Biochemist: A glutamate sits on a helix of EntH, the proofreading thioesterase of Escherichia coli O6:H1, with an antibody Fv gathered around it. Here are the sequences.

Target: MIWKRHLTLDELNATSDNTMVAHLGIVYTRLGDDVLEAEMPVDTRTHQPFGLLHGGASAALAETLGSMAGFMMTRDGQCVVGTELNATHHRPVSEGKVRGVCQPLHLGRQNQSWEIVVFDEQGRRCCTCRLGTAVLG

Starting Fv: VH: QVQLQESGPGLVKPSETLSLTCTVSGGLDRYSSWSWVRQPPGKGLEWIGYIFYSGKAYYNPSLKSRLTISVDMSKSQFSLTLSSATAADTAVYYCARRSFLSPESGLAYWGQGTLVTVSS VL: DIVMTQSPLSLPVTPGEPASISCRSSQSLSDEIFQGRVAWYLQKPGQSPQLLIYLASKRASGVPDRFSGSGSGTDFTLKISRVEAEDVGVYYCMQQLNSPYTFGQGTRLEIK

The predicted pose of the binder on its target:
């Protein structure tokens, strides 16, 4: 288990209220030893104009997961800020929900790198993301 | 250092509303949950509920129908109201804080507590 | 609601001797990451509760190493290796796995 902060799923989800995270319907669903997962609906909240999951919504899911995971890797007095996000979109999704899976690539003292992979309900890879974060404090 | 202080009337008449406020030195931050816990005289601790910075609150189901917890960011305060008070609501009321910035996942910061007596 | 049952409810101890307090939950408090989402508090006479142990076995800041927690699933134990006079008070376990969070009934530790 890698986490330095010990939030519950209820606590993680409560941080989302009155934010873009809640507006997009993103819900954290699993916290494992080295993984954080969330689901996001594919509906009018997250659709692009032609009825497919907006690429920006997938990026928002990835940023959300990587930033929260990065926060849970900090100590008292520290926080994280995103420095860069890369997203490669592989498959369209038109309905249902997607699942984002966040795992660490590098956990440095001042910089972190996270991989977030977005899957459809059939388990197919729909988006591959990398988030860099800086540790402040 | 975060410090918590409960305030409110020490005596409440039956059927009236019990109201308490917790003032938080250093302010309410988005990385904490803010709890109420009570202890009837000579008895154990009972969790009442907690609230996040956003105003989202979670309540003990046994009290939920009478209970409101709220937050006022501008005053660095969070509050408890319990309507239709009865003698069973007589207790010492504590406010407490859990910080998500701390590795300690319990209620690490407590107020001094304030006794509220429900009596005619 | 998860019921937390402590035993014993009263614990007279001779100074310098060990003490052990049990807490049993009506449901497993283990999850994928942790052996138990349970905390232990001490309420000294006339004082507010203070956090001793979190996540079943981790000591809070400033808590002497004579205090230790253990357990998993539904069974948890707080141990004091050598009781001191300042340890007098009521000990509570509390689960933080599911809302509503619940306390045990308390164990009163006294010096005999």

Structural biologist: That is the target's Glu11, which pairs with heavy-chain Arg98 while heavy-chain Phe52 and Phe100 lie against it. Numbering is sequential along each chain. All structures here, and all verdicts on whether binding rises, falls or holds, are computed rather than measured.

Biochemist: The first trial is heavy-chain S102R + light-chain R37L. Ser102 grazes the target's Arg5 and Asp76, and Arg37 rests on its Thr8. What's the verdict?

Structural biologist: Unfavorable: much weaker predicted binding. No reliable pose emerges, so neither replacement can be singled out.

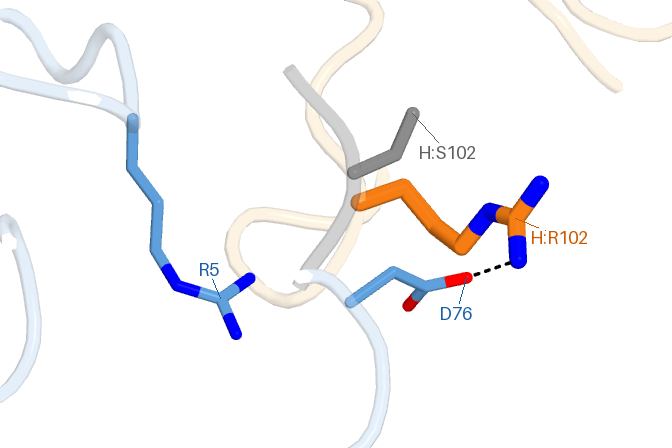
Heavy-chain S102R near the target's Arg5 and Asp76, with the old side chain gray, the new one orange and target residues blue. Each close-up shows one of several predicted models, with close polar atoms joined by dashes; the description keeps to bonds found in a majority of the models.

Biochemist: Next is heavy-chain R98L + light-chain E32D. Besides pairing with Glu11, Arg98 hydrogen-bonds to the target's His6 backbone; Glu32 makes a salt bridge with the target's Arg30. Would one anticipate poorer binding than the running best?

Structural biologist: Yes, far weaker binding is predicted, with no dependable placement. Leucine has no charge and aspartate has less reach, so both salt bridges may suffer.

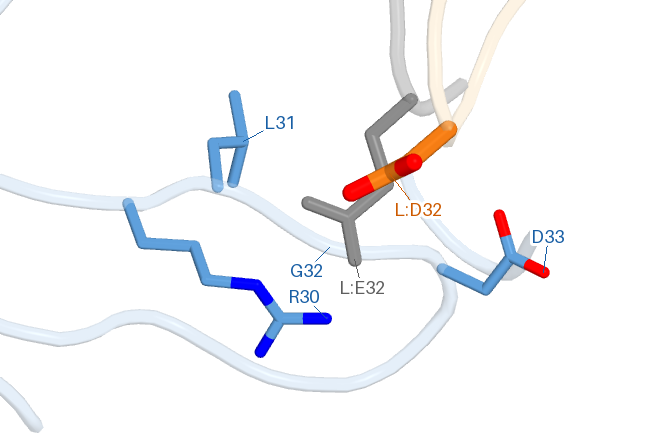
Light-chain E32D beside the target's Arg30, Leu31, Gly32 and Asp33.

Biochemist: In CDR-H2, heavy-chain Lys56 leans on the target's Asp17. What would you expect from K56R?

Structural biologist: Stronger binding is expected, and this becomes the running best. Arg56 forms a salt bridge with Asp17, hydrogen-bonds to the target's Asn13 backbone and touches its Ala14. Heavy-chain Tyr58 also settles against the target's Asp10. The broad guanidinium group likely serves several partners more easily than lysine's amine.

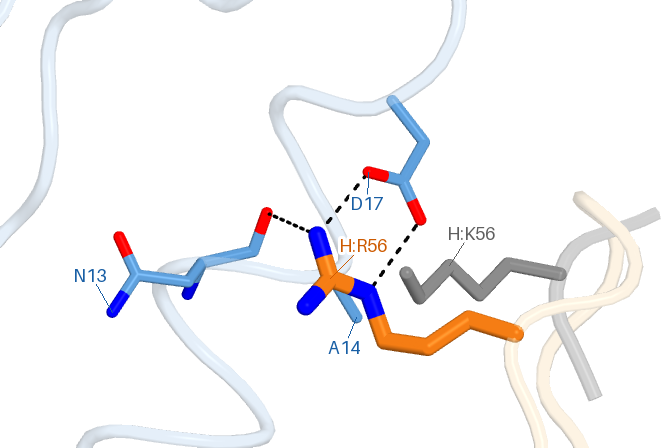
Heavy-chain K56R with the target's Asn13, Ala14 and Asp17.

Biochemist: Heavy-chain Leu101, in CDR-H3, touches the target's Phe71 and makes a backbone hydrogen bond to its Arg5. Would L101I make the binder better?

Structural biologist: Probably not; it looks worse in the prediction. Ile101 keeps both interactions. Heavy-chain Arg56 loses its Asn13 bond, but new contacts form at the target's His6, so the contacts give no clear explanation. Branching near the backbone may suit this loop poorly.

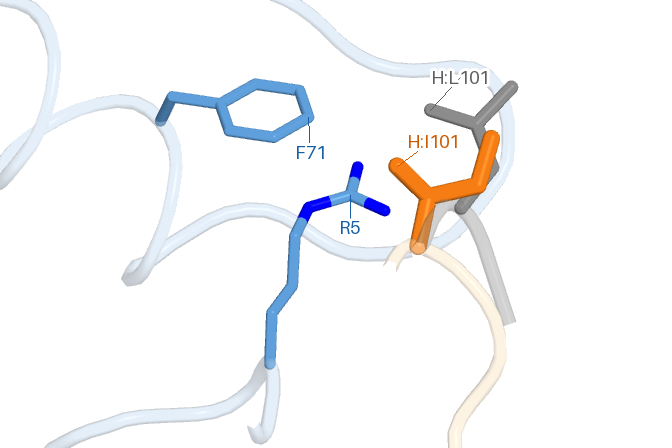
Heavy-chain L101I with the target's Arg5 and Phe71.

Biochemist: Take heavy-chain Y50H + light-chain L55H. Tyr50 skims the target's Asp10, and Leu55 lies against its His6. Does this variant hold on more tightly?

Structural biologist: Seemingly not; its predicted grip loosens greatly. His55 still meets His6, but His50 has no lasting contact, and heavy-chain Phe100 loses touch with the target's Thr15. Shorter reach at 50 or added polarity at 55 could be responsible.

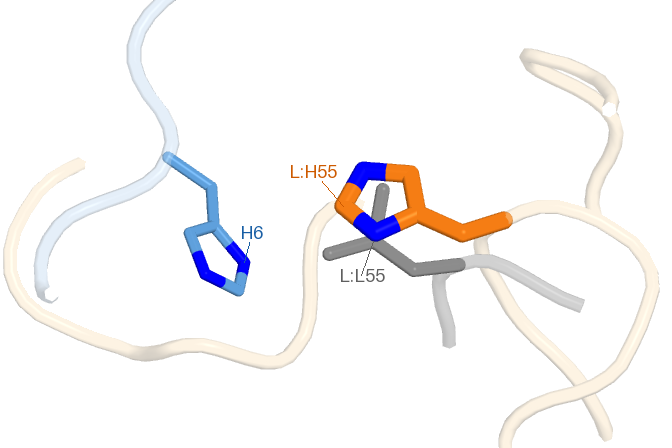
Light-chain L55H beside the target's His6.

Biochemist: Heavy-chain Arg30 brushes the target's Thr15, Asp17 and Thr19, while light-chain Phe34 covers its Met1 and His6. Does heavy-chain R30F + light-chain F34S enhance binding?

Structural biologist: No, it reduces predicted binding. Neither new residue engages the target consistently. Serine cannot supply the ring's packing surface, a plausible cause, though R30F may contribute.

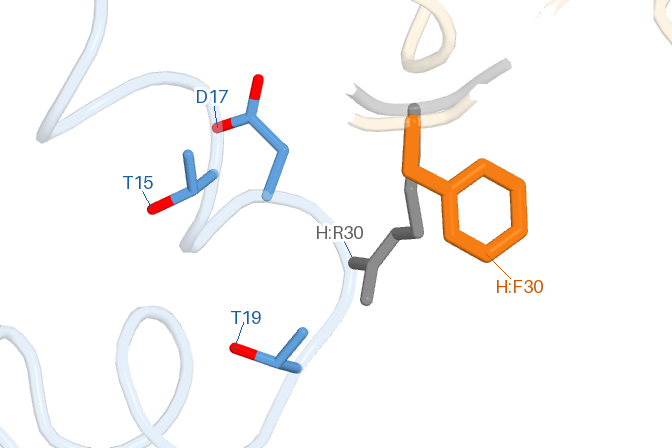
Heavy-chain R30F near the target's Thr15, Asp17 and Thr19.

Biochemist: What's the verdict on heavy-chain F52M + L101R? Phe52 sits against the target's Glu11 and Ala14, and Leu101 against its Phe71.

Structural biologist: Unfavorable: much weaker computed binding, and the pose is uncertain. Removing a ring from the helix and putting a charge beside Phe71 could each hurt.

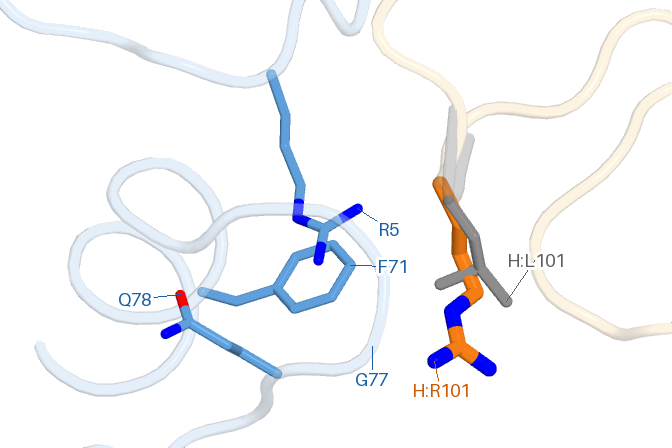
Heavy-chain L101R, laid onto the earlier design's pose, with the target's Arg5, Phe71, Gly77 and Gln78.

Biochemist: Now heavy-chain Y53R + light-chain I33V. Tyr53 has no regular partner; Ile33 nestles against the target's Met1, Leu31 and Gly32. Would one anticipate poorer binding than the running best?

Structural biologist: Yes, weaker binding is predicted. Val33 keeps the same partners and Arg53 finds none. Heavy-chain Tyr31 picks up the target's Thr15, while Arg56 drops its Asn13 bond. Arg53 may disturb CDR-H2, but the contacts leave that open.

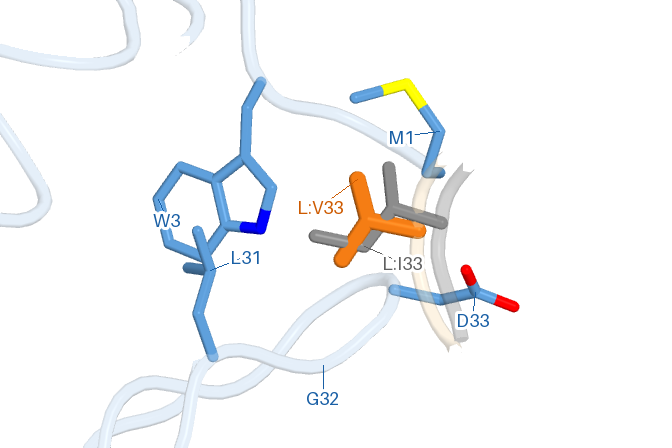
Light-chain I33V among the target's Met1, Trp3, Leu31, Gly32 and Asp33.

Biochemist: What would you expect from heavy-chain F52L alone, replacing the ring on the target's Glu11 and Ala14?

Structural biologist: Far weaker binding is expected, with no trustworthy pose. Leucine is hydrophobic too, so the position seems to need a flat aromatic face against the helix.

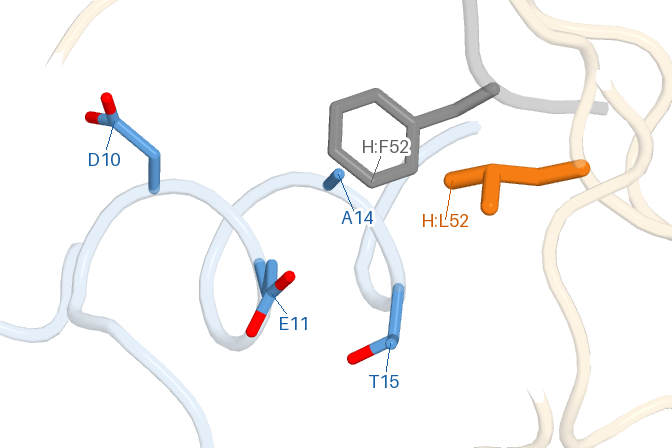
Heavy-chain F52L with the target's Asp10, Glu11, Ala14 and Thr15.

Biochemist: At that same contact, would heavy-chain F52W make the binder better?

Structural biologist: Probably not; it looks worse computationally, though less so than leucine. Trp52 still lies on Glu11 and Ala14, but heavy-chain Tyr58 leaves the target's Asp10. The larger ring may crowd its neighbors.

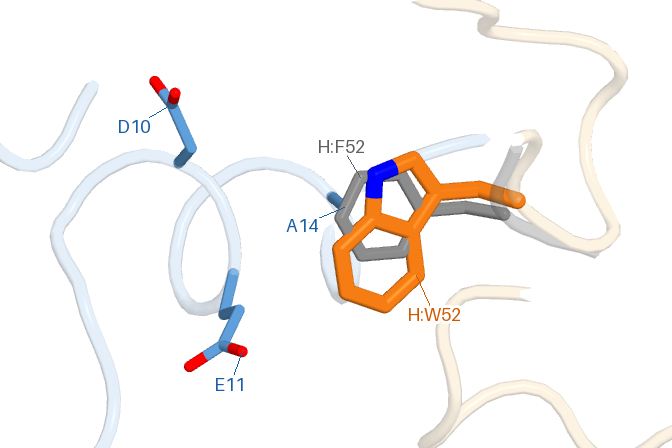
Heavy-chain F52W with the target's Asp10, Glu11 and Ala14.

Biochemist: Consider heavy-chain Y31M + F52Y. In the running best, Tyr31 has no stable contact, and Phe52 remains on the target's Glu11 and Ala14. Does this variant hold on more tightly?

Structural biologist: Seemingly yes, by prediction, and it becomes the running best. Met31 reaches the target's Thr15 and Phe71. Tyr52 keeps the old packing and hydrogen-bonds to the target's Asp10, as do heavy-chain Tyr50 and Tyr58, although Arg56 leaves Ala14. Hydroxyls suit a carboxylate and flexible methionine suits a nonpolar patch, so either replacement might supply the gain.

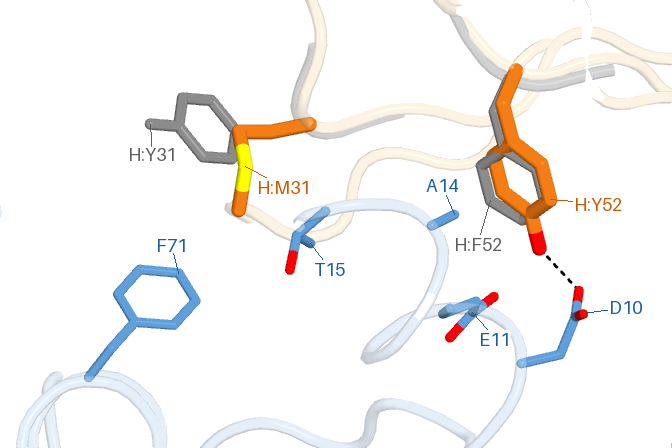
Heavy-chain Y31M + F52Y with the target's Asp10, Glu11, Ala14, Thr15 and Phe71.

Biochemist: Does heavy-chain L101M + light-chain I33V enhance binding? Leu101 meets the target's Arg5 and Phe71, and Ile33 its Met1, Leu31 and Gly32.

Structural biologist: No, predicted binding is essentially unaltered, so the running best stands. Both new residues keep those contacts, suggesting that these modest hydrophobic exchanges are tolerated.

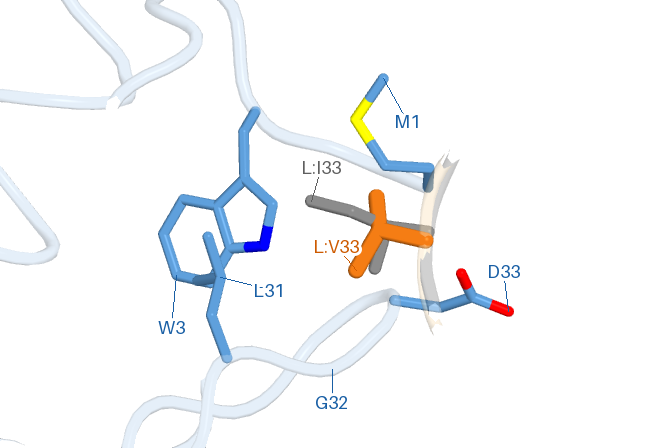
Light-chain I33V beside the target's Met1, Trp3, Leu31, Gly32 and Asp33.

Biochemist: Heavy-chain Arg56 engages the target's Asn13 and Asp17, and heavy-chain Phe100 spans its Leu7, Glu11 and Thr15. What's the verdict on R56M + F100V?

Structural biologist: Unfavorable: much weaker modelled binding, without a credible pose. Methionine cannot form the salt bridge, and valine is probably too small for that span. Their shares cannot be separated.

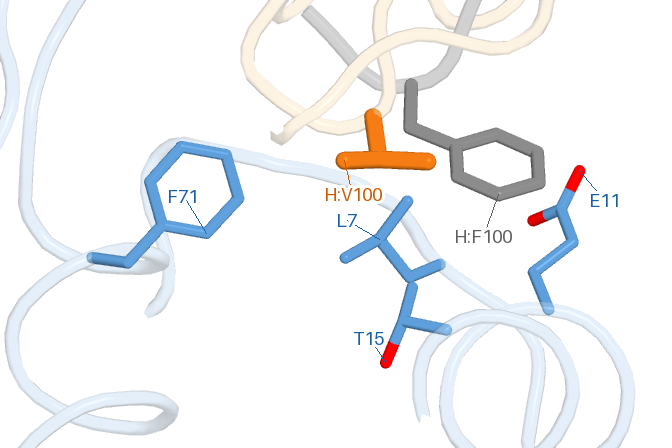
Heavy-chain F100V with the target's Leu7, Glu11, Thr15 and Phe71.

Biochemist: Next, heavy-chain L101K + S102H + P103L + light-chain R37H. Leu101 touches the target's Arg5 and Phe71. The others make glancing contacts: Ser102 with Arg5 and Asp76, Pro103 with Lys4, His6 and Asp76, and Arg37 with His6, Leu7 and Thr8. Would one anticipate poorer binding than the running best?

Structural biologist: Yes, far weaker binding is predicted. Leu103 gains packing on Arg5 and a backbone bond to Asp76, and His102 remains marginal. Lys101 keeps its backbone bond but gives up Phe71, and His37 disengages. Losing the nonpolar contact with Phe71 is one possible cause.

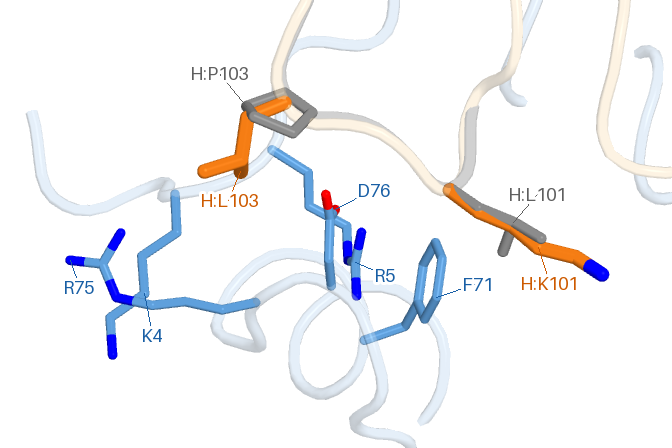
Heavy-chain L101K + P103L with the target's Lys4, Arg5, Phe71, Arg75 and Asp76.

Biochemist: Heavy-chain Ser54 hydrogen-bonds to the target's Asp17, and heavy-chain Ser105 just reaches its His6. What would you expect from S54R + S105D?

Structural biologist: Much weaker binding is expected. Arg54 trades Asp17 for a backbone bond to the target's Asn18, and Asp105 lands near the target's Glu11, where repulsion is plausible. Despite some new contacts elsewhere, heavy-chain Tyr50 and Tyr52 lose their Asp10 bonds.

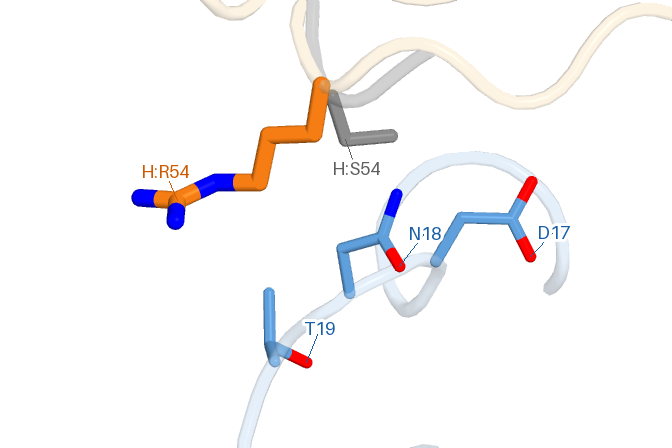
Heavy-chain S54R, with the old binder laid onto the new pose, near the target's Asp17, Asn18 and Thr19.

Biochemist: Would heavy-chain F100Y + light-chain E32D make the binder better? Phe100 covers the target's Leu7, Glu11 and Thr15; Glu32 pairs with its Arg30 and touches Gly32.

Structural biologist: Probably not; it looks far worse in the prediction. Tyr100 retains the packing and adds a backbone bond to the target's Arg5, but Asp32 loses the salt bridge and only skirts the target's Asp33. Heavy-chain Tyr50 and Tyr52 again release Asp10. The added hydroxyl may shift the fit, or the shorter acid may sit badly near Asp33.

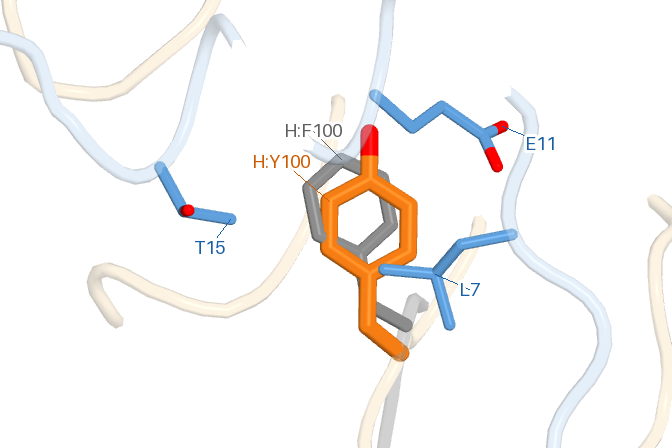
Heavy-chain F100Y with the target's Leu7, Glu11 and Thr15.

Biochemist: Then heavy-chain S33Y + P103E + light-chain E32Q + I33V. Ser33 has no lasting contact, and Pro103 grazes the target's Lys4, His6 and Asp76. Glu32 pairs with its Arg30, and Ile33 rests on Met1, Leu31 and Gly32. Does this variant hold on more tightly?

Structural biologist: Seemingly yes; the predicted gain makes it the running best. Tyr33 hydrogen-bonds to the target's Asp10 backbone and lies on Glu11 and Ala14. Glu103 forms a salt bridge with the target's Arg75 and hydrogen bonds with His6 and Asp76, despite the latter's like charge. Val33 keeps its partners. Gln32 surrenders the Arg30 salt bridge, and heavy-chain Tyr52 and Tyr58 lose their Asp10 bonds. The new contacts presumably outweigh those losses, though no replacement is isolated.

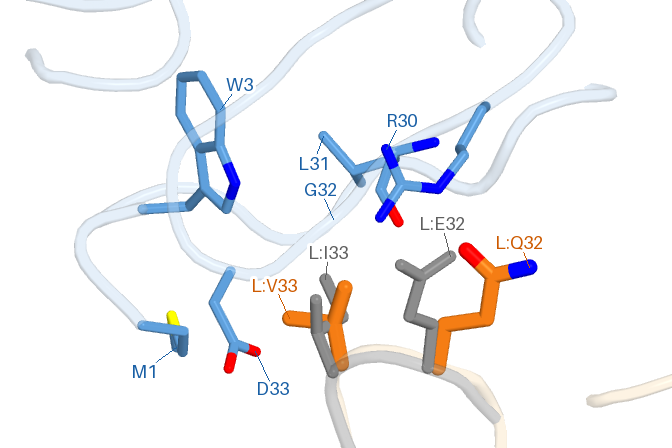
Light-chain E32Q + I33V with the target's Met1, Trp3, Arg30, Leu31, Gly32 and Asp33.

Biochemist: Which design is best overall?

Structural biologist: That one, carrying heavy-chain Y31M + S33Y + F52Y + K56R + P103E and light-chain E32Q + I33V. Its interface is confidently modelled, and its predicted binding is far better than the starting Fv's.

Final Fv: VH: QVQLQESGPGLVKPSETLSLTCTVSGGLDRMSYWSWVRQPPGKGLEWIGYIYYSGRAYYNPSLKSRLTISVDMSKSQFSLTLSSATAADTAVYYCARRSFLSEESGLAYWGQGTLVTVSS VL: DIVMTQSPLSLPVTPGEPASISCRSSQSLSDQVFQGRVAWYLQKPGQSPQLLIYLASKRASGVPDRFSGSGSGTDFTLKISRVEAEDVGVYYCMQQLNSPYTFGQGTRLEIK

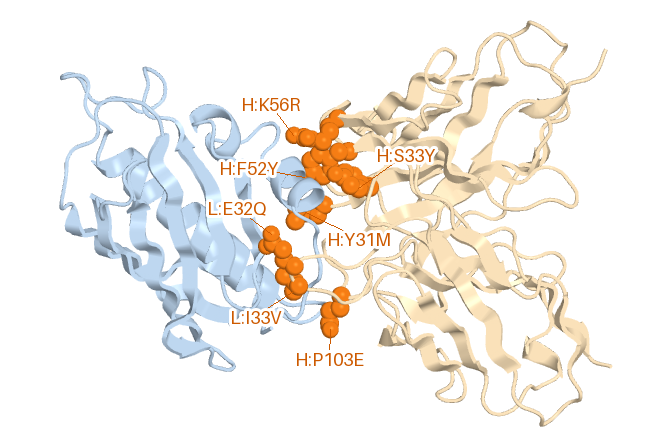
The whole final complex, with the target pale blue, the binder pale orange and side chains that differ from the start as orange spheres.

Biochemist: What does this target want from a binder?

Structural biologist: The predictions favor aromatic rings along its Asp10 to Thr15 stretch, here heavy-chain Tyr33, Tyr52 and Phe100, with Met31 beside Thr15. Its acids suit heavy-chain Arg98 at Glu11, and Arg56 and Ser54 at Asp17. Its Phe71 suits leucine or methionine at heavy-chain 101, and its Arg75 offers a partner for Glu103. Light-chain Val33 or Ile33, Phe34 and Leu55 provide nonpolar cover around its Met1, His6 and Leu31, with Arg37 at His6 and Thr8. The salt bridge to its Arg30 appears dispensable.

The predictions disfavor leucine or tryptophan at heavy-chain 52 and isoleucine at 101. On evidence from combined replacements only, they also argue against a positive charge at heavy-chain 101, an acid near the target's Glu11, aspartate at light-chain 32, and shrinking heavy-chain Phe100 or light-chain Phe34.